# Side-chain replacements in a minibinder for inosine 5′-monophosphate dehydrogenase

Target sequence, from the inosine 5′-monophosphate dehydrogenase of Zetaproteobacteria: MLVKNIMVTDAVIAHVDDAVGDVLEKMRSASLRMVPVIDQNRHVVGVISTHTILEKTVPNYIVSGDLNQISYAPDLGILRKQYDVIACEKASEIMDPKPLTVGEEESLLSVAAAMITYTKHEYAVVIDAQHHLLGVVSAGDILDRLKLTEQGGDDA

Starting binder, 68 residues: SMTIMELAELLHAIFSASSDIFEKLFWKGGDSQELVREFKYLLRRYEEVREELARKYAEEAARSRRSQ

A model of the two together, with the target as the first chain:
Amino acid sequence: MLVKNIMVTDAVIAHVDDAVGDVLEKMRSASLRMVPVIDQNRHVVGVISTHTILEKTVPNYIVSGDLNQISYAPDLGILRKQYDVIACEKASEIMDPKPLTVGEEESLLSVAAAMITYTKHEYAVVIDAQHHLLGVVSAGDILDRLKLTEQGGDDA
Amino acid sequence: SMTIMELAELLHAIFSASSDIFEKLFWKGGDSQELVREFKYLLRRYEEVREELARKYAEEAARSRRSQ
């Protein structure tokens, strides 16, 4: 089973100069957790995900371990203010610039192994030799297909 | 193999939890005190699972080096 056989080929995208607020609204209305970011040459240059935004809105003292000794728990108002600040930024300034990228001929197991190595990504971006977007694939979709192969031993 | 499947399951759990936290905080809303408690709990779980994943990956890498 190759990644091209299960990838989503009509993925919603963002462009480097898009306002993050507009990107997040596209994601919310389409129930998406990740979009690839494309430059003027249609090269994949990053990703914006709900995880990306969460990491940028959580104060460092909470993430760095203050949860164990916390006296500075933020209220929701502080987190929402950070969200609003981030929403005014450009996609290129907020994105994760190191997306997990894979070729369309890679096996599902190979892609799963790559996802484990890069623990920051719930999706792989499928690209061609010119770094153009071909599709996206989720960890959940890969796991579901790998579990069916393990259970049945038959991929018809 | 089975080891890769176990690590992939932990990875999926991390991102599922992260997405749930994000949606509750910014898109769905709810009682603020409950959201803060859930947020703190899920962040602690997230870090614990990340550390466990990092240890298991380091053990696999060390095992591969020893087998030369």

The binder formed two helices joined by a short loop and lay along a largely helical site. At one end, its first helix met target A112, I116, L143 and K147. In the middle, it crossed polar target residues, including R33, H51 and E122. At the other end, the loop and its flanking turns met target L54, L76, R80 and Y83.

All structures and outcomes here were computed, and none was measured in an experiment.

## F15R and W27F

Binder F15 rested against target H51, K120, H121 and E122, while binder W27 touched target M27 and R28 and hydrogen-bonded to Y83. With F15R and W27F engineered in, the target was predicted to find the binder an essentially unchanged partner, so the starting design remained the running best.

The arginine kept target H51 and E122 and added a hydrogen bond to H51. The phenylalanine kept only target R28. New polar contacts may have offset the lost packing.

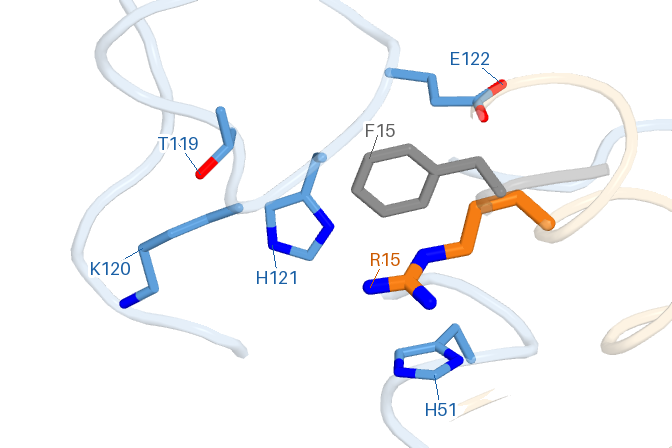
F15R near target H51, K120, H121 and E122, with the old side chain gray, the new one orange and target residues blue. Only one of the repeated predictions is pictured each time, with dashes for its possible hydrogen bonds; the text follows the consensus of the predictions, so the two can differ.

## L11Y and F26Q

Binder L11 grazed target M115, I116 and H121, and binder F26 packed against target T57, L79, R80 and Y83. The L11Y/F26Q candidate was predicted to lose a great deal of affinity and was set aside.

No reliable pose emerged. Polar glutamine may have been a poor substitute for a well-packed ring, although the tyrosine could also have contributed.

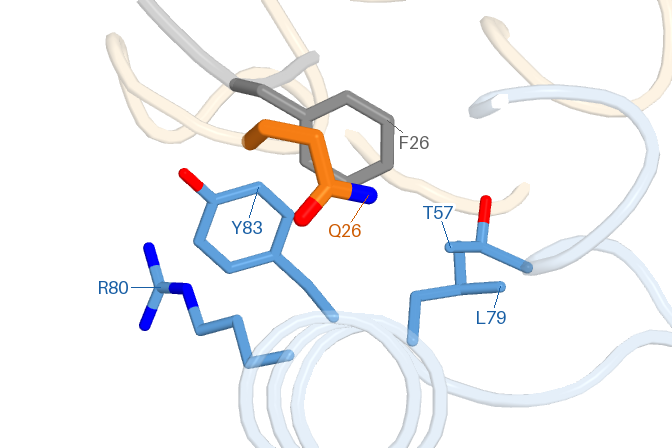
F26Q with target T57, L79, R80 and Y83.

## I21L and L25E

Binder I21 contacted target L54, and binder L25 lay just within reach of target L54, L76 and R80. In the prediction, I21L with L25E strongly disfavored complex formation, and neither was kept.

This candidate could not be placed with confidence. One plausible cause was the glutamate, since a charge among leucines gives up water without gaining a partner.

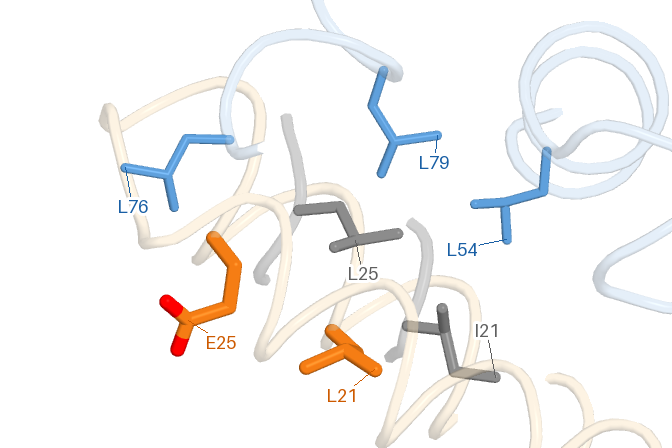
I21L and L25E with target L54, L76 and L79.

## A8M and K40L

Binder A8 touched target L143, and binder K40 touched target L67. For the A8M/K40L candidate, predicted binding improved, and it became the running best.

The methionine reached target A112, M115, I116, A139 and I142, while the leucine settled against target I62 and I70. Both probably buried more nonpolar surface, but their contributions could not be separated.

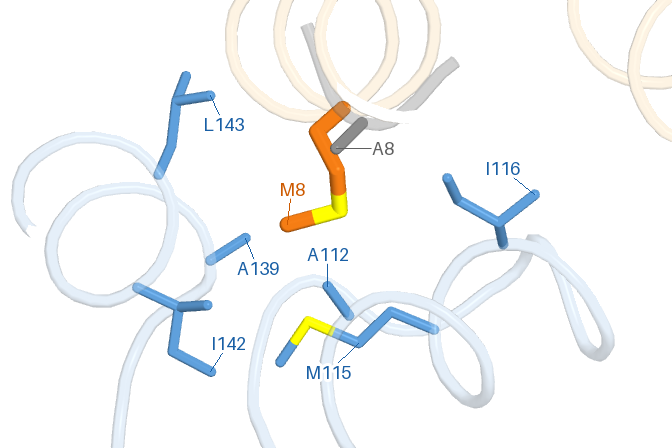
A8M among target A112, M115, I116, A139, I142 and L143.

## L40Y and Y57H

Binder L40 sat against target I62 and I70, whereas binder Y57 had no consistent partner. The computed outcome of L40Y with Y57H was no real change in binding, and the running best stood.

The tyrosine met target I62, A73 and P74, and the histidine brushed target T117. The surface facing binder position 40 seemed able to accommodate either a branched or an aromatic side chain.

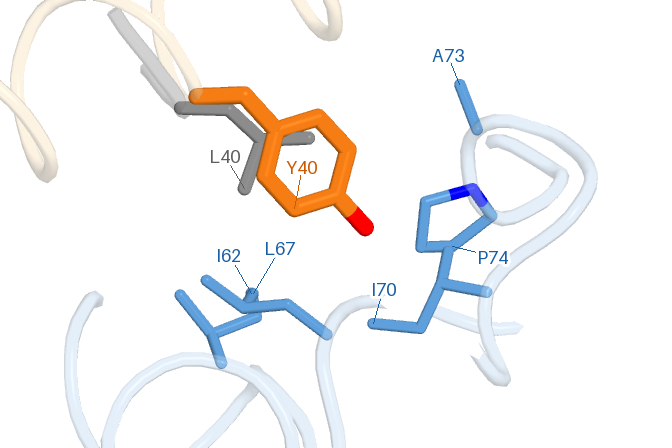
L40Y with target I62, I70, A73 and P74.

## S16Y and W27Y

Binder S16 lightly touched target R33 and E122, and binder W27 still met target M27, R28 and Y83. With S16Y and W27Y, modelled binding held steady, and the pair was not adopted.

Binder Y16 leaned on target R33. Binder Y27 lost target M27 but retained R28 and the hydrogen bond to Y83, suggesting that another polar aromatic could do much of tryptophan's job.

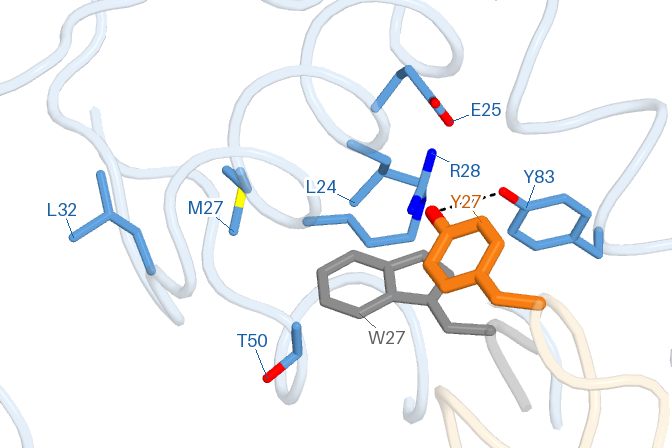
W27Y with target M27, R28 and Y83.

## L11F and D31E

Binder L11 now contacted target M115, and D31 in the binder's loop contacted target L76. Given L11F and D31E, the binder was expected to be about as tight a partner as before, leaving the running best in place.

The phenylalanine spread across target T119, H121, E122 and A139, while the glutamate found no lasting contact. Touching more residues did not by itself make a better candidate.

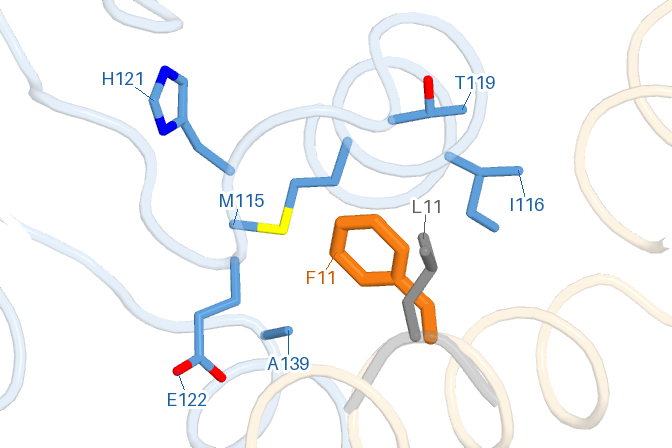
L11F with target M115, T119, H121, E122 and A139.

## L7N and R44S

Binder L7 lay against target I116, and binder R44 skimmed target L67 and N68. The L7N/R44S candidate was predicted to keep the affinity of the running best and did not displace it.

The asparagine still met target I116, and the serine touched target L67. Neither position appeared to depend much on its original side chain.

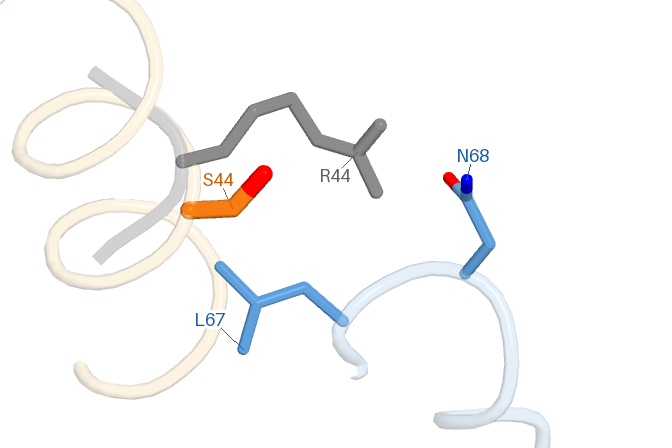
R44S beside target L67 and N68.

## F22H

Binder F22 nestled among target T50, I53, L54 and Y83. As modelled, F22H disfavored complex formation, so phenylalanine stayed.

The histidine retained target T50 and Y83, even hydrogen-bonding to the latter, but lost I53 and L54. The new bond apparently could not repay the loss of hydrophobic packing.

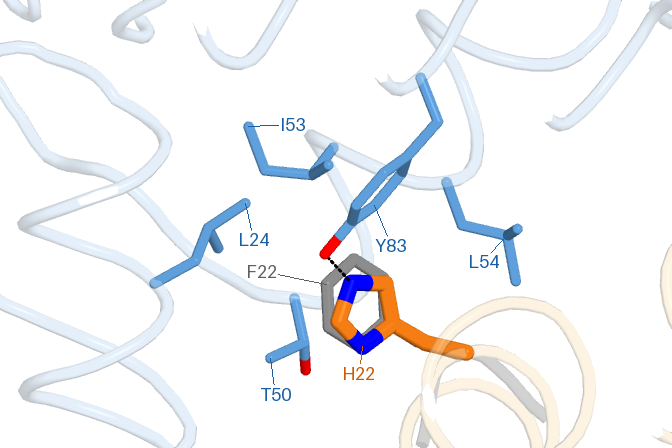
F22H among target T50, I53, L54 and Y83.

## G30I

G30, in the binder's loop, hydrogen-bonded through its backbone to target R80. For the G30I candidate, predicted binding improved greatly, and the replacement was carried forward.

The isoleucine kept that bond and added no contact of its own, so its direct interactions did not explain the gain. Elsewhere, binder L11, F15 and L25 picked up target H121, Y123 and L76, respectively, while some packing near the binder's N terminus disappeared. Replacing flexible glycine may have restrained the loop and adjusted how the helices sat.

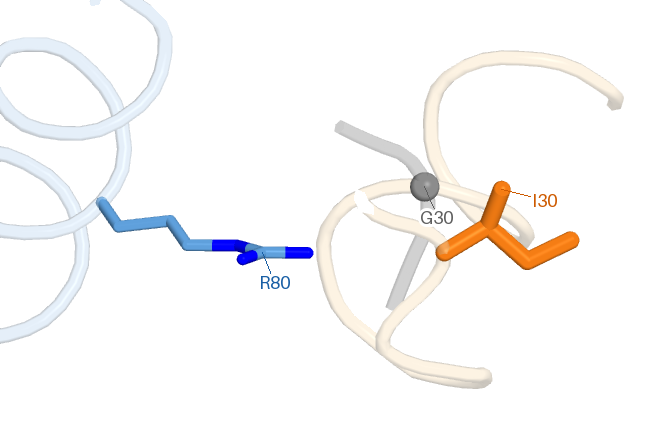
G30I beside target R80.

## E9K and D20A

Binder E9 touched target L143 and formed a salt bridge with K147, while binder D20 paired with target R33. The predicted outcome of E9K with D20A was a loss of binding, and both were dropped.

The lysine retained target L143 and the alanine scarcely reached target R33, with neither salt bridge surviving. Removing both acids, or putting a positive charge near target K147, could have accounted for the loss.

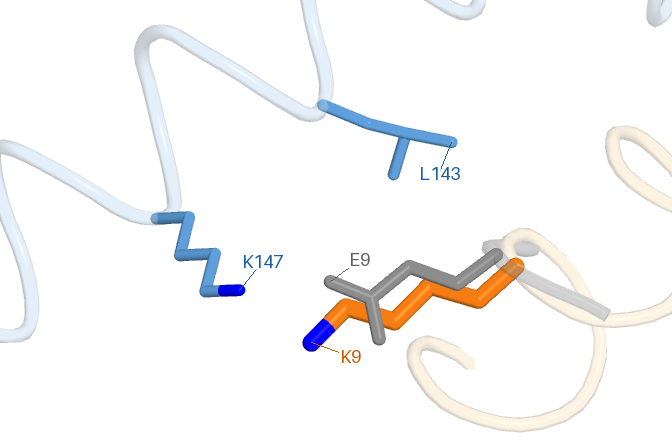
E9K with target L143 and K147.

## W27L and Y57V

Binder W27 contacted target M27, R28 and T50 and hydrogen-bonded to Y83. Binder Y57 by now rested on target I116. With W27L and Y57V, computed binding weakened, and the running best was retained.

The leucine touched target L24 and R28 but could not form the hydrogen bond, and the valine remained on target I116. Each replacement removed an aromatic side chain, so either might have been responsible.

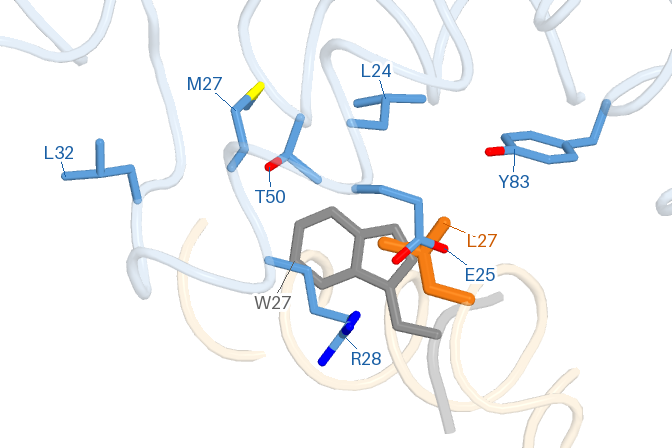
W27L with target L24, M27, R28, T50 and Y83.

## V36N

V36, on the binder's second helix, packed against target P74, L76 and L79. With V36N built in, the target was predicted to find the binder a looser partner, so valine stayed.

The asparagine kept target L76 and hydrogen-bonded to the backbone of P74, but lost L79. The salt bridge from binder D31 to target R80 also vanished. As at binder position 22, a polar group seemed a poor trade for nonpolar packing.

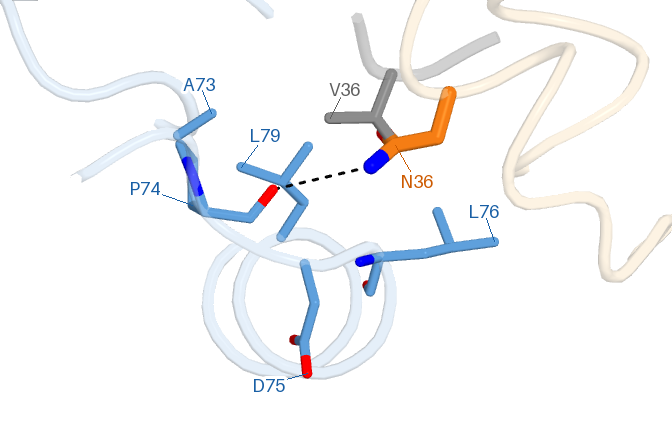
V36N with target P74, L76 and L79.

## F22L and L25Q

Binder F22 sat among target T50, I53, L54 and Y83. Binder L25 touched target L76 and made a backbone hydrogen bond to R80. The F22L/L25Q candidate was expected to lose much of its affinity and was discarded.

The leucine no longer reached target L54, and the glutamine kept only target L76. The binder shifted, losing the salt bridges from its D20 and E23 to target R33. Together, the original residues may have held the first helix in register.

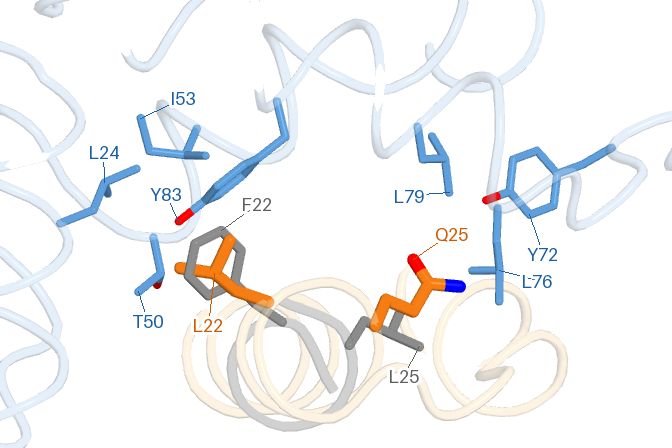
F22L and L25Q with target T50, I53, L76 and Y83.

## Y57V

Binder Y57, which lay against target I116, was next replaced alone. In the prediction, Y57V disfavored complex formation and was not kept.

The valine still touched target I116, although binder M5 lost target L146. Valine might have covered less surface or suited the helix less well. Because it was unfavorable alone, the earlier W27L/Y57V result could not be pinned on W27L.

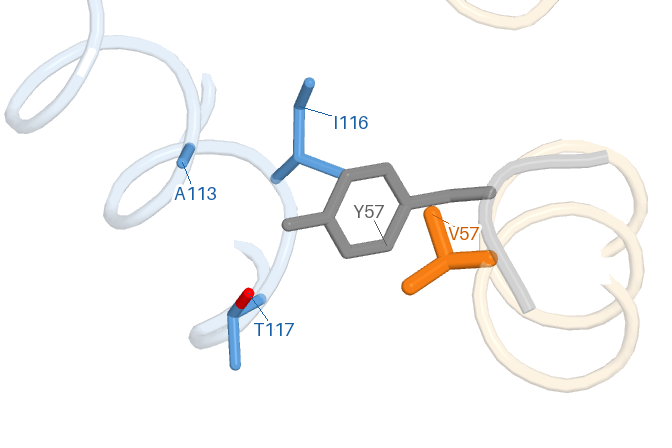
Y57V with target A113, I116 and T117.

## F26I and I30D

Binder F26 contacted target L79, R80 and Y83, and the backbone of binder I30 bonded to target R80. For the F26I/I30D candidate, modelled binding deteriorated, and the running best stood.

The new isoleucine kept only target Y83, and the aspartate had no stable partner. Binder W27 also lost its hydrogen bond to target Y83. Reduced packing, an altered loop or both may have loosened this end of the interface.

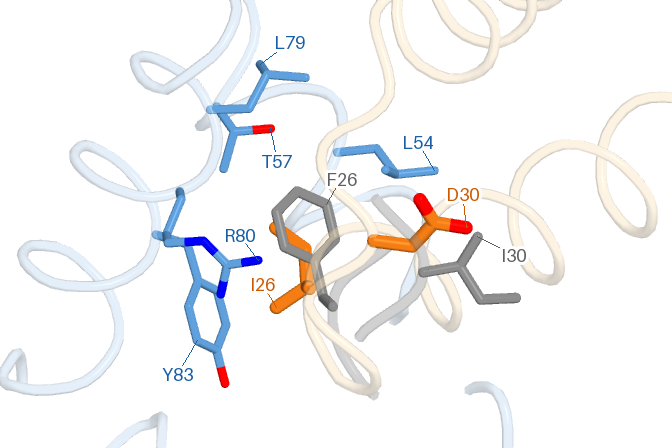
F26I and I30D with target L79, R80 and Y83.

## H12W and F39L

Binder H12 hydrogen-bonded to target E122 and touched G140, while binder F39 met target L54 and V58. The predicted outcome of H12W with F39L was a large gain in binding, making this the running best.

The tryptophan lay across target E122, Y123, S138, A139 and G140, and the leucine retained only target L54. Binder S18 also gained a hydrogen bond to target H51. A broad ring covering small target residues was an attractive explanation, but neither replacement was tried alone.

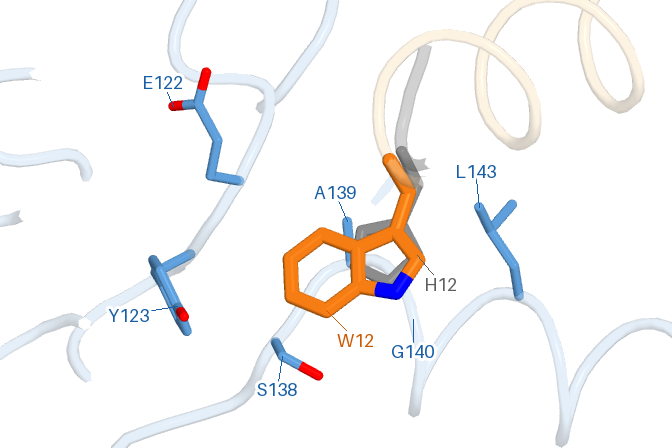
H12W with target E122, Y123, S138, A139 and G140.

## L53E

L53, on the binder's second helix, pressed against target I116. With L53E, predicted binding weakened sharply, so leucine was retained.

No dependable pose was obtained. Glutamate probably placed an unpaired charge against a hydrophobic surface, and it may also have disturbed packing between the binder's helices.

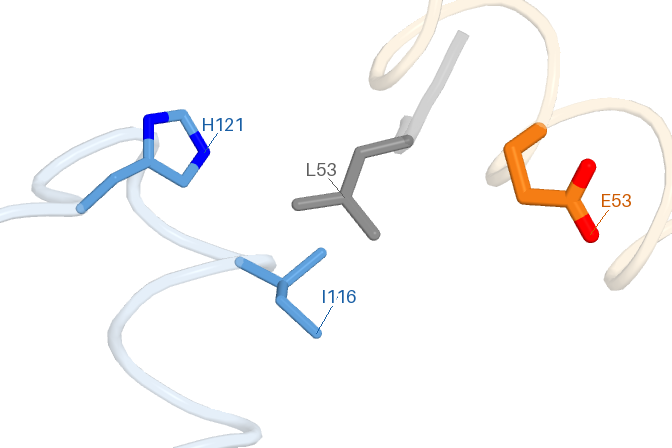
L53E, laid onto the earlier design's pose, with target I116 and H121.

## E9T and D31S

Binder E9 touched target L143 and paired with K147, and binder D31 formed a salt bridge with target R80. With E9T and D31S introduced, the target was expected to find the binder a similar partner, and the running best was unchanged.

The threonine only grazed target L143, while the serine hydrogen-bonded to target R80. Both salt bridges therefore seemed dispensable, hinting that the E9K/D20A loss had come from the added positive charge or from D20A.

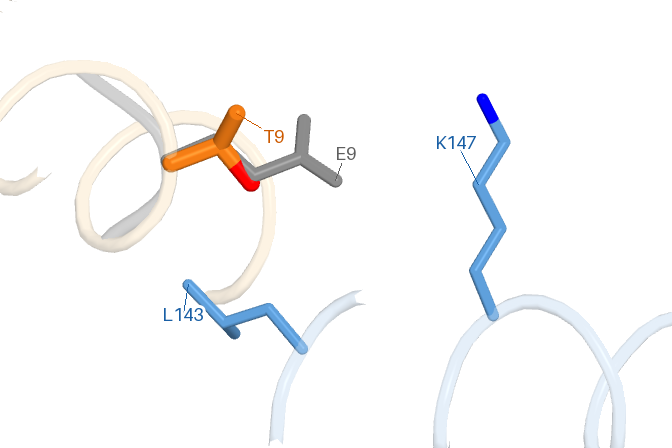
E9T with target L143 and K147.

## The resulting design and the target's preferences

The best design overall carried A8M, H12W, G30I, F39L and K40L. It was predicted to bind far better than the start, with a confidently modelled interface.

Its sequence: SMTIMELMELLWAIFSASSDIFEKLFWKGIDSQELVRELLYLLRRYEEVREELARKYAEEAARSRRSQ

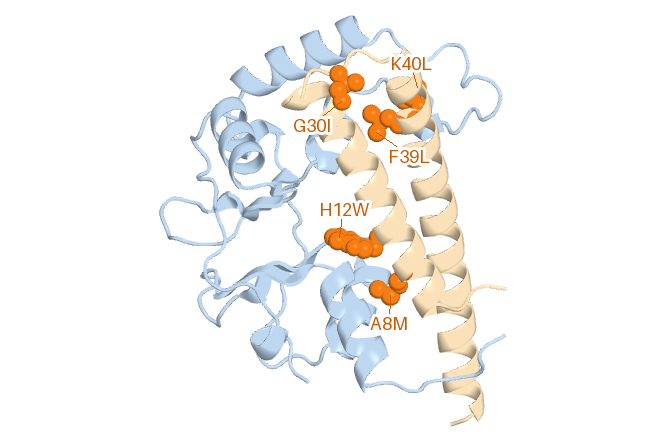
The whole final complex, with the target pale blue, the binder pale orange and side chains that differ from the start as orange spheres.

The predictions favored hydrophobic packing at both ends of the site. Near the loop, that meant binder F22 and F26 against the patch around target L54, L79 and Y83, with nonpolar binder L25 and V36 on target L76. Isoleucine was strongly preferred to glycine at binder position 30. At the other end, binder M8, L53 and Y57 covered target I116, with binder W12 over target S138 to G140. The evidence was cleanest for binder positions 22, 30, 36, 53 and 57, each changed alone, whereas M8 with L40 and W12 with L39 were supported only as pairs.

In the polar middle, the favored design kept binder D20 and E23 opposite target R33, and binder S18 and S19 hydrogen-bonded to target H51 and T50. Binder positions 7, 15, 16, 31 and 44 tolerated the paired replacements tried, and position 27 accepted other aromatics. The predictions argued against charged or polar side chains on the hydrophobic patches, even where they added a hydrogen bond. They also disfavored valine at binder position 57, and lysine at 9 combined with alanine at 20.